# Side-chain edits at a nanobody interface with a bacterial nucleotidyltransferase

The nanobody studied here covers a helical face, a neighboring strand and adjoining acidic loops on its target, a bacterial polymerase beta nucleotidyltransferase domain-containing protein. All structures and binding outcomes below are computed, and none is measured.

Target sequence: MERRIAQALEPRDEVLEAYLFGSQATGAAQAHSDIDIAVYVDEARLVQSGYGYAAELAAHLMGALGTNEIDVVLLNRAPPVLYHRVLRDGRRILARDLRATTTREGYALSRYCDFLPQLSKMHAARRAAGSRAR

Starting nanobody: EVQLVESGGGLVQPGGSLTLSCAASGSTSSIRLTAWYRQAPGKKRELVAGIASDGSTFYMDSVKGRFTISRDNAKNSVYLQMNSLRAEDTAVYYCAAGLNPYFVRFSGYDYWGQGTLVTVSS

Here is the predicted structure of the unmutated complex.
Amino acid sequence: MERRIAQALEPRDEVLEAYLFGSQATGAAQAHSDIDIAVYVDEARLVQSGYGYAAELAAHLMGALGTNEIDVVLLNRAPPVLYHRVLRDGRRILARDLRATTTREGYALSRYCDFLPQLSKMHAARRAAGSRAR
Amino acid sequence: EVQLVESGGGLVQPGGSLTLSCAASGSTSSIRLTAWYRQAPGKKRELVAGIASDGSTFYMDSVKGRFTISRDNAKNSVYLQMNSLRAEDTAVYYCAAGLNPYFVRFSGYDYWGQGTLVTVSS
């Protein structure tokens, strides 16, 4: 699976790095589990701008892999919690320039750490709301 | 909340044309991506084409050059113009709408329509 994904992404020069994450990456996959793929791209090289790129990339991968059970995340626009989850639970399957890739991963971790106080506040509010609902 | 209603399906001969409509109602200003999927008998549902809120479009290779997706914001509708139809285009066509443009997946669309049947037969 990882090799097929990497082969499908290899001709796409705008893709700077890619990750397999979720249940496929952890070995917990079941027969109906989605294939979770995250990419970081060079947006300056995109022909399409905005939201259309993510949809086009998903269509490409669905065709190449012969399945519609594919989730594609564009890391350039992902929230810090999602980006961190990809790095924590995922495996890097493609990188064009490992130094540039690991620099971006370090920045993503920094963004997540800066978000942690806000996340703790959100969790406390959810626990309080859930207790009142009971 | 968004409701999607597909229409325009029917029986058509090979080489013919058909236009599908996806009418959206409810909180339509939050839609960031609208796509058409299809499911042929005995096959998995597959992506066909889509249009983002910024007007960018995409097509699967199997339909590129034959199908055209467009949007009419005044009517809150997305259309799929299908030309040069083939037997392998026979399927139930579904409209899907997503609020989150960085996710594309079967379960990543927030709302789905009921489907409209397209049959291409001589």
């Amino acid at each position: 699976m990882e090799r097929r994904i990497a082969q499908a992404l290899e001709p796409r020069d705008e893709v700077l790095e890619a990750y397999l994450f979720g249940s496929q990456a952890t070995g917990a996959a079941q027969a109906h589990s989605d294939i979770d793929i995250a990419v970081y791209v060079d947006e300056a090289r995109l022909v399409q701008s905005g939201y259309g790129y993510a949809a086009e990339l998903a269509a490409h991968l669905m065709g190449a892999l012969g399945t519609n059970e594919i989730d594609v995340v564009l890391l350039n626009r992902a929230p810090p919690v999602l980006y961190h989850r990809v790095l924590r639970d995922g495996r890097r399957i493609l990188a064009r320039d490992l130094r540039a890739t690991t620099t971006r991963e370090g920045y993503a971790l920094s963004r997540y750490c800066d978000f942690l106080p806000q996340l703790s506040k959100m969790h406390a509010a959810r626990r309080a709301a859930g207790s009142r609902a009971r | 909340e968004v409701q999607l209603v597909e229409s325009g399906g029917g029986l058509v001969q090979p080489g013919g044309s058909l236009t599908l409509s996806c009418a959206a109602s409810g909180s339509t200003s939050s839609i960031r991506l609208t796509a058409w999927y299809r499911q042929a008998p005995g096959k998995k549902r597959e992506l066909v084409a889509g249009i983002a809120s910024d007007g960018s479009t995409f097509y699967m290779d199997s339909v590129k050059g034959r199908f055209t997706i467009s949007r009419d914001n005044a009517k809150n509708s997305v259309y799929l113009q299908m030309n040069s139809l083939r037997a392998e285009d026979t399927a139930v066509y579904y409209c899907a709408a997503g609020l989150n443009p960085y996710f594309v997946r079967f379960s990543g669309y927030d709302y789905w329509g009921q489907g409209t049947l397209v049959t291409v037969s001589s």

Residues are numbered sequentially along each chain, not by an antibody scheme. Each variant is made from the incumbent, the best design so far, and compared with it.

## 1. F106E

Binder Phe106, in CDR3, only grazes target Asn68 and Ile70. With F106E, the complex is predicted to be far more stable, and this variant becomes the incumbent.

Glu106 rests against target loop residue Asn68 and hydrogen-bonds to it through both side chain and backbone. These bonds plausibly outweigh the like charge of nearby target Glu69. The pose also shifts, bringing binder Asp61 into a hydrogen bond with target His60, so the gain may not be wholly local.

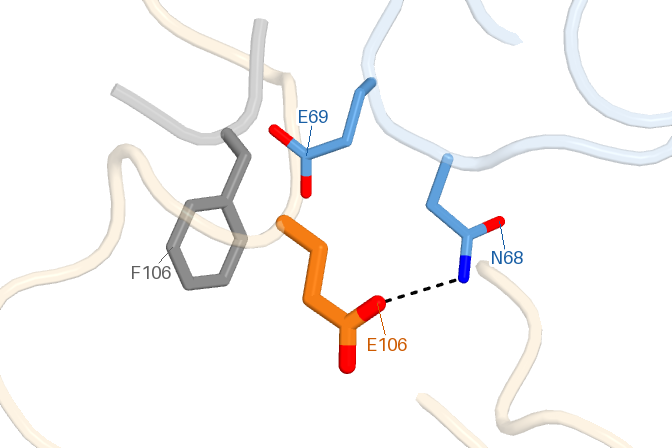
F106E beside target Asn68 and Glu69, with the old side chain gray, the new one orange and target residues blue. Dashes in these pictures mark polar contacts in a single prediction; a bond that most other predictions lack is treated as absent in the text.

## 2. S56L

Binder Ser56, in CDR2, hydrogen-bonds to target Ser49 and lies against Tyr51. For predicted binding, S56L is very harmful, and the incumbent stands. The variant cannot be placed reliably on the target, so its contacts are unknown. Leucine lacks the hydroxyl and may be too bulky here.

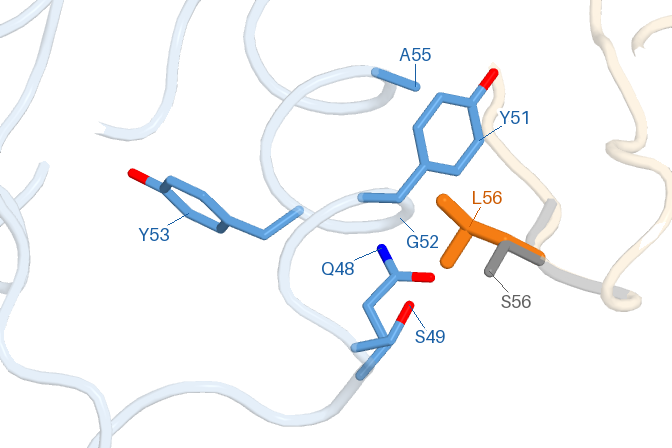
S56L overlaid on the incumbent's pose, near target Ser49, Tyr51 and Gly52.

## 3. F58L

Binder Phe58, in CDR2, covers Ala55 and Glu56 of the target helix. For the F58L variant, modelled binding strength shrinks sharply, and the edit is dropped. No dependable pose emerges. Leucine is still hydrophobic, which suggests that the size or flat shape of the ring matters.

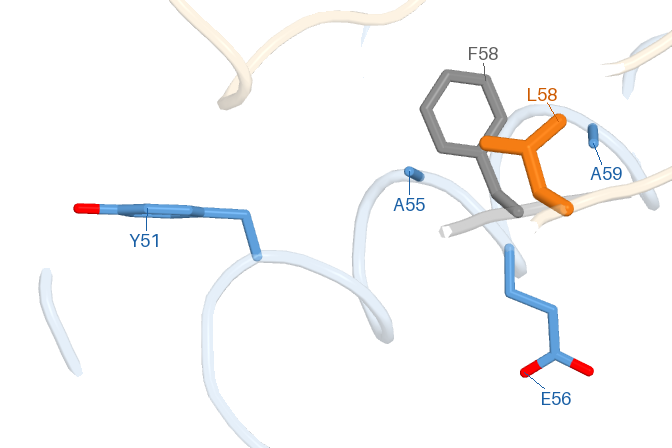
F58L with target Tyr51, Ala55, Glu56 and Ala59.

## 4. A52F

Binder Ala52, in CDR2, touches Tyr51 of the target helix. Against the incumbent, A52F likely wins on predicted binding, and F106E+A52F is carried forward.

Phe52 keeps the Tyr51 contact and reaches target Ala55, probably burying more nonpolar helix surface than a methyl group can. Elsewhere, binder Arg32 gains a hydrogen bond to target Tyr51, and binder Ser56 gains one to the backbone of target Gly52.

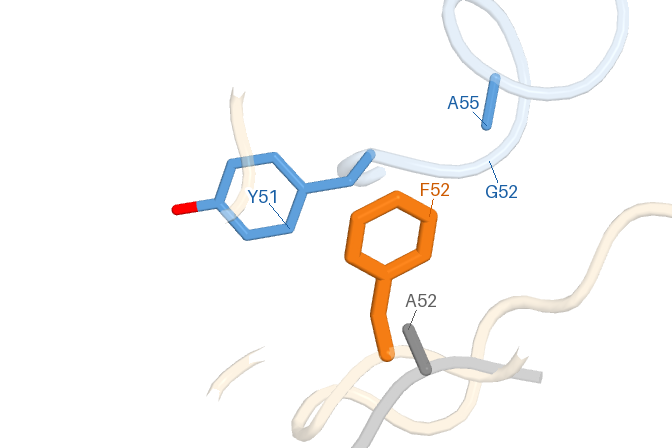
A52F with target Tyr51, Gly52 and Ala55.

## 5. S107N

Binder Ser107, in CDR3, makes backbone and side-chain hydrogen bonds to target Glu69. Predicted affinity for the S107N variant goes down, so serine stays. Asn107 holds no lasting contact with the target. The short hydroxyl seems to meet the loop's carboxylate at a spacing that the longer amide cannot match.

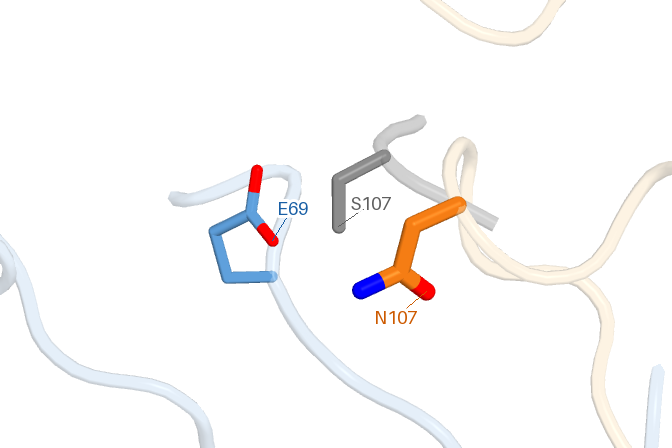
S107N with target Glu69.

## 6. F58I

This edit puts a beta-branched side chain where binder Phe58 meets target Ala55 and Glu56. The computation marks F58I as strongly affinity-reducing, and the incumbent is unchanged.

Ile58 still touches both residues, but binder framework residue Leu47 loses contact with target Ala59. Reaching the same partners is apparently no substitute for a broad aromatic face.

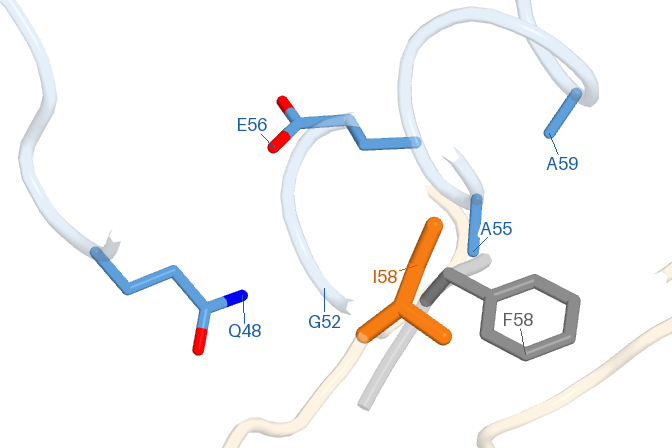
F58I with target Gly52, Ala55, Glu56 and Ala59.

## 7. R105Q

Binder Arg105, in CDR3, forms salt bridges with Asp34 in a target loop and Asp71 in a target strand, and also lies against Glu69. If the binder acquires R105Q, the complex is expected to be less stable, so the edit is not kept.

Gln105 hydrogen-bonds to target Asp71, but both salt bridges disappear, as does the backbone pairing of binder Glu106 with target Asn68. This acidic patch appears to need charge as well as polarity.

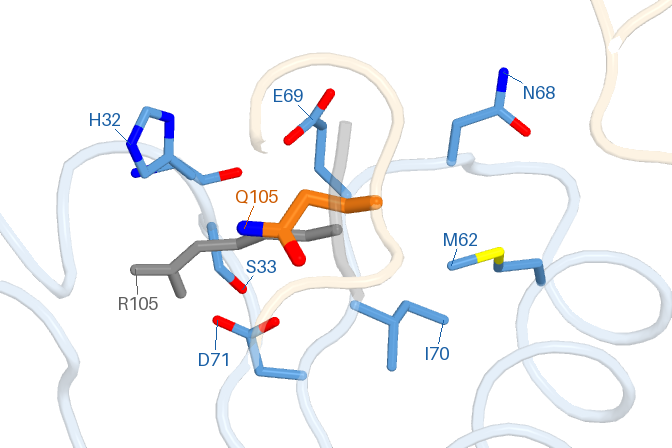
R105Q with target Asn68, Glu69, Ile70 and Asp71.

## 8. E106S

Binder Glu106 is hydrogen-bonded to target Asn68 and sits close to Glu69. For binding to the target, E106S is modelled as very harmful, and glutamate remains. The variant has no trustworthy pose to inspect. Serine removes the like charge but may be too short to engage Asn68 as glutamate does.

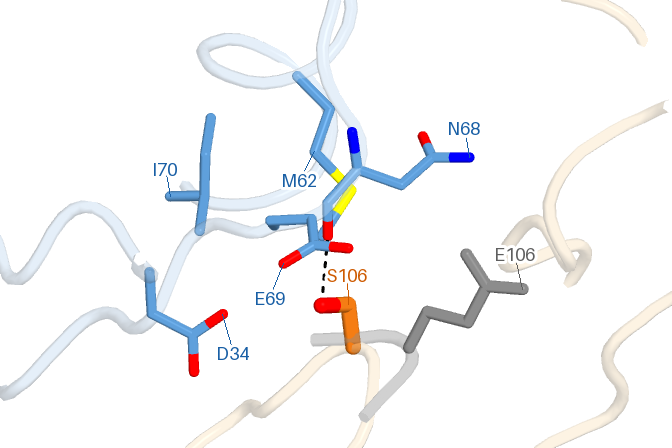
E106S with target Asn68, Glu69 and Ile70.

## 9. R105E

This edit reverses the charge of binder Arg105, the partner of target Asp34 and Asp71. Computed binding strength shrinks for the R105E variant, and the incumbent holds.

Glu105 retains packing and a backbone hydrogen bond with Asp71, but places a negative charge near both aspartates. Binder Glu106 also loses its hydrogen bonds to target Asn68. Since neutral glutamine fares poorly too, the missing positive charge is the likely common cause.

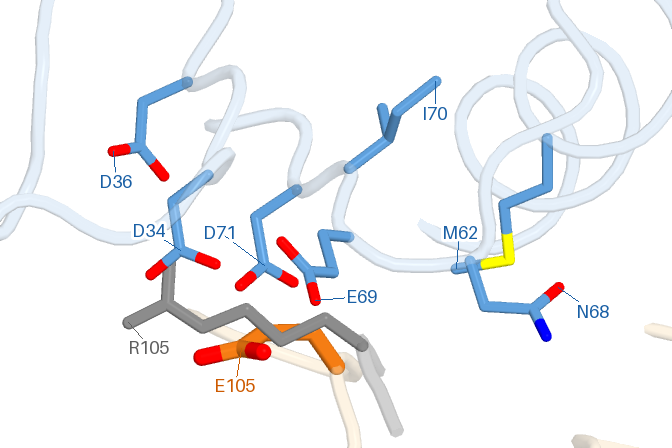
R105E with target Asp34, Asp36, Glu69 and Asp71.

## 10. E106R

Here the charge is reversed at binder Glu106, which bonds to target Asn68 beside the acidic Glu69. Against the incumbent, E106R likely loses on modelled binding and is set aside.

Arg106 forms a salt bridge with target Glu69 but gives up the Asn68 contacts, and binder Ser107 loses its backbone hydrogen bond to Glu69. The new charge pair seems to be worth less than the network it displaces.

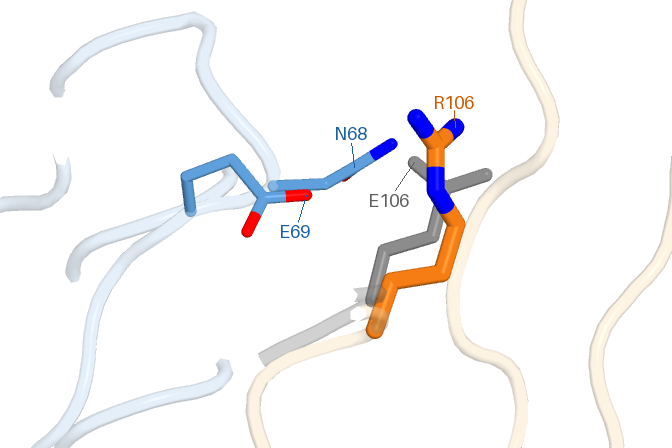
E106R with target Asn68 and Glu69.

## 11. R105K

Lysine replaces binder Arg105 among target Asp34, Glu69 and Asp71. Predicted affinity for the R105K variant stays about the same, and the incumbent keeps arginine.

Lys105 touches the same acidic residues and preserves both salt bridges. Together with the glutamine and glutamate variants, this points to a long, positively charged side chain as the requirement, with either an amine or a guanidinium serving.

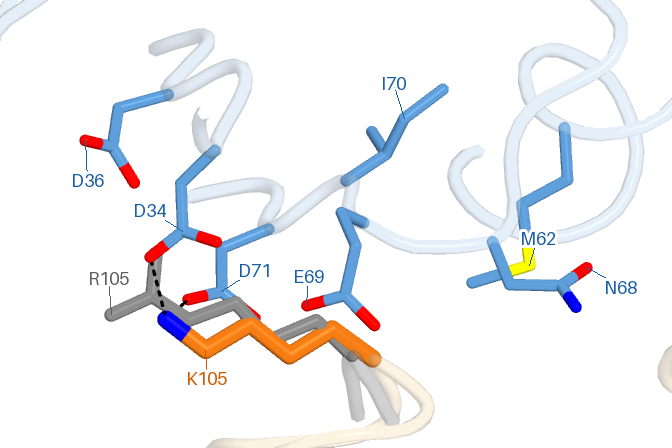
R105K with target Asp34, Asp36, Glu69 and Asp71.

## 12. R32W

Binder Arg32, in CDR1, hydrogen-bonds to target Tyr51. The prediction classes R32W as affinity-reducing, and the edit goes no further.

Trp32 leans on Tyr51 without that bond, and binder Arg105 loses a backbone hydrogen bond to target Asp71. A rigid indole may suit this spot less well than a flexible polar chain, though one substitution cannot settle the reason.

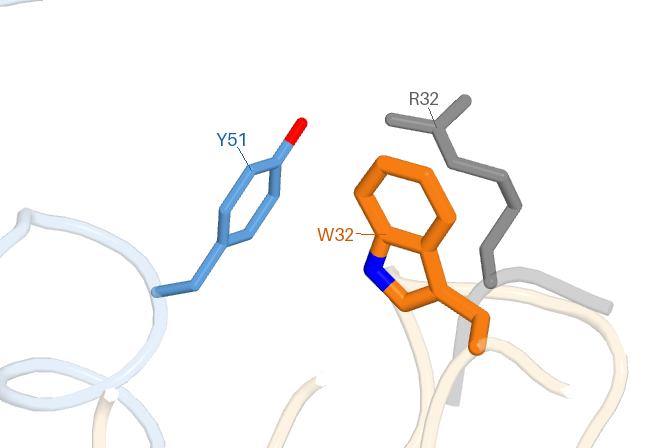
R32W with target Tyr51.

## 13. F58V

Valine takes the place of binder Phe58 over target Ala55 and Glu56. With F58V, the complex is predicted to be far less stable, and phenylalanine is retained.

Val58 reaches only Ala55. Binder Leu47 parts from target Ala59 and Met62, and binder Asp61 from target His60. Leucine, isoleucine and valine all fall far short, suggesting that the ring helps seat the neighboring framework against the helix.

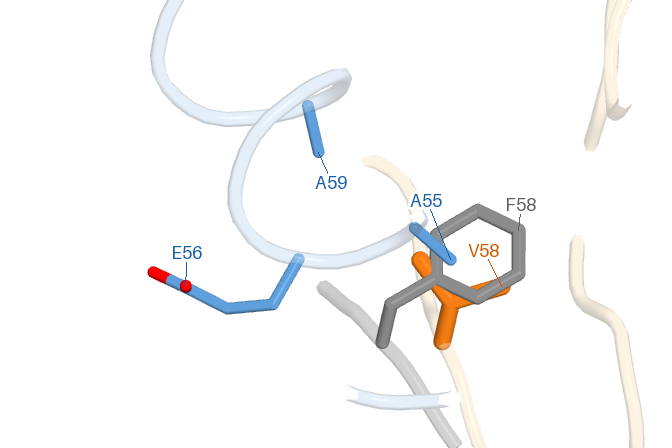
F58V with target Ala55, Glu56 and Ala59.

## 14. Y102I

In the incumbent, binder Tyr102 of CDR3 rests against target Tyr51. Y102I likely ties with the incumbent on computed binding and is not adopted.

Ile102 merely brushes target Tyr51 and Asp71, while binder Phe52 gains contact with target Gly52. The tyrosine's packing therefore looks dispensable, as do the hydrogen bonds of binder Arg32 and Ser56 to the helix, which also lapse.

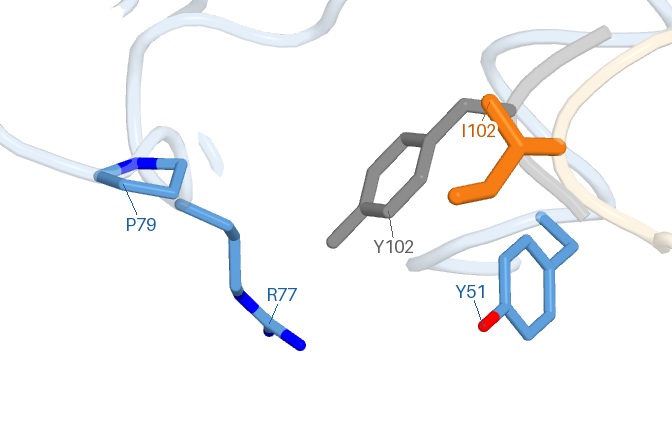
Y102I with target Tyr51, Arg77 and Pro79.

## 15. Y102R

This edit introduces a positive charge where binder Tyr102 contacts target Tyr51. Predicted affinity for the Y102R variant goes up, and it becomes the incumbent.

Arg102 makes only glancing contact with target Tyr51, Asp71, Val73 and Leu82, and binder Arg32 and Ser56 again lose their bonds to the helix. The contacts do not explain the gain. Longer-range attraction to the acidic patch is one possibility.

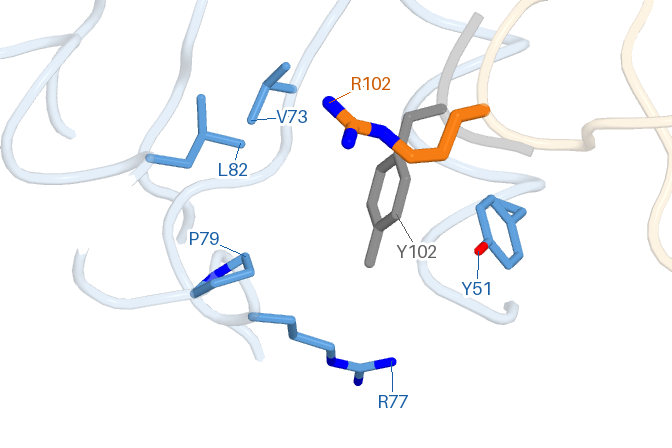
Y102R with target Tyr51, Val73, Arg77, Pro79 and Leu82.

## The resulting design and the target's preferences

The best design of the series is F106E+A52F+Y102R. It is predicted to bind far better than the starting nanobody, and its interface is modelled with moderate confidence.

Final nanobody: EVQLVESGGGLVQPGGSLTLSCAASGSTSSIRLTAWYRQAPGKKRELVAGIFSDGSTFYMDSVKGRFTISRDNAKNSVYLQMNSLRAEDTAVYYCAAGLNPRFVRESGYDYWGQGTLVTVSS

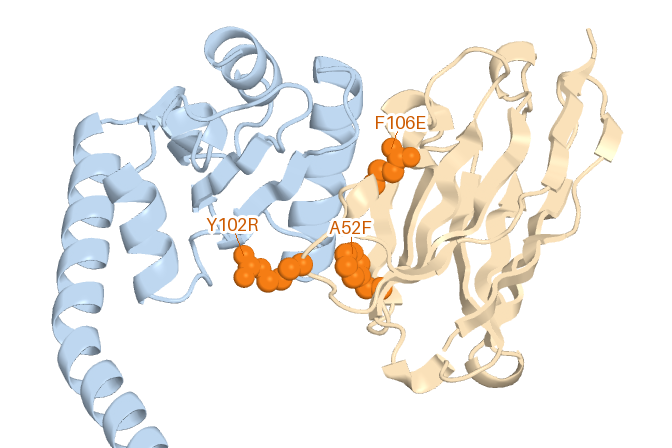
The whole final complex, with the target pale blue, the binder pale orange and the side chains that differ from the start as orange spheres.

Along the target helix around Tyr51, Ala55 and Glu56, the predictions favor aromatic rings at binder positions 52 and 58 and a small polar residue at 56. The binder framework adds support that no edit tests directly: Leu47 lies on target Ala59 and Met62, Asp61 bonds to target His60, and Lys64 pairs with target Glu56.

At the acidic loops and strand, they favor arginine or lysine at binder position 105 for target Asp34 and Asp71, glutamate at 106 for target Asn68, and serine at 107 for target Glu69. Arginine is preferred at binder position 102, without a clear structural reason.

In the binder, the predictions disfavor smaller aliphatic residues at 58, leucine at 56, tryptophan at 32, asparagine at 107 and loss of the positive charge at 105. They also weigh against giving up the hydrogen bonds of Glu106, even in exchange for a salt bridge.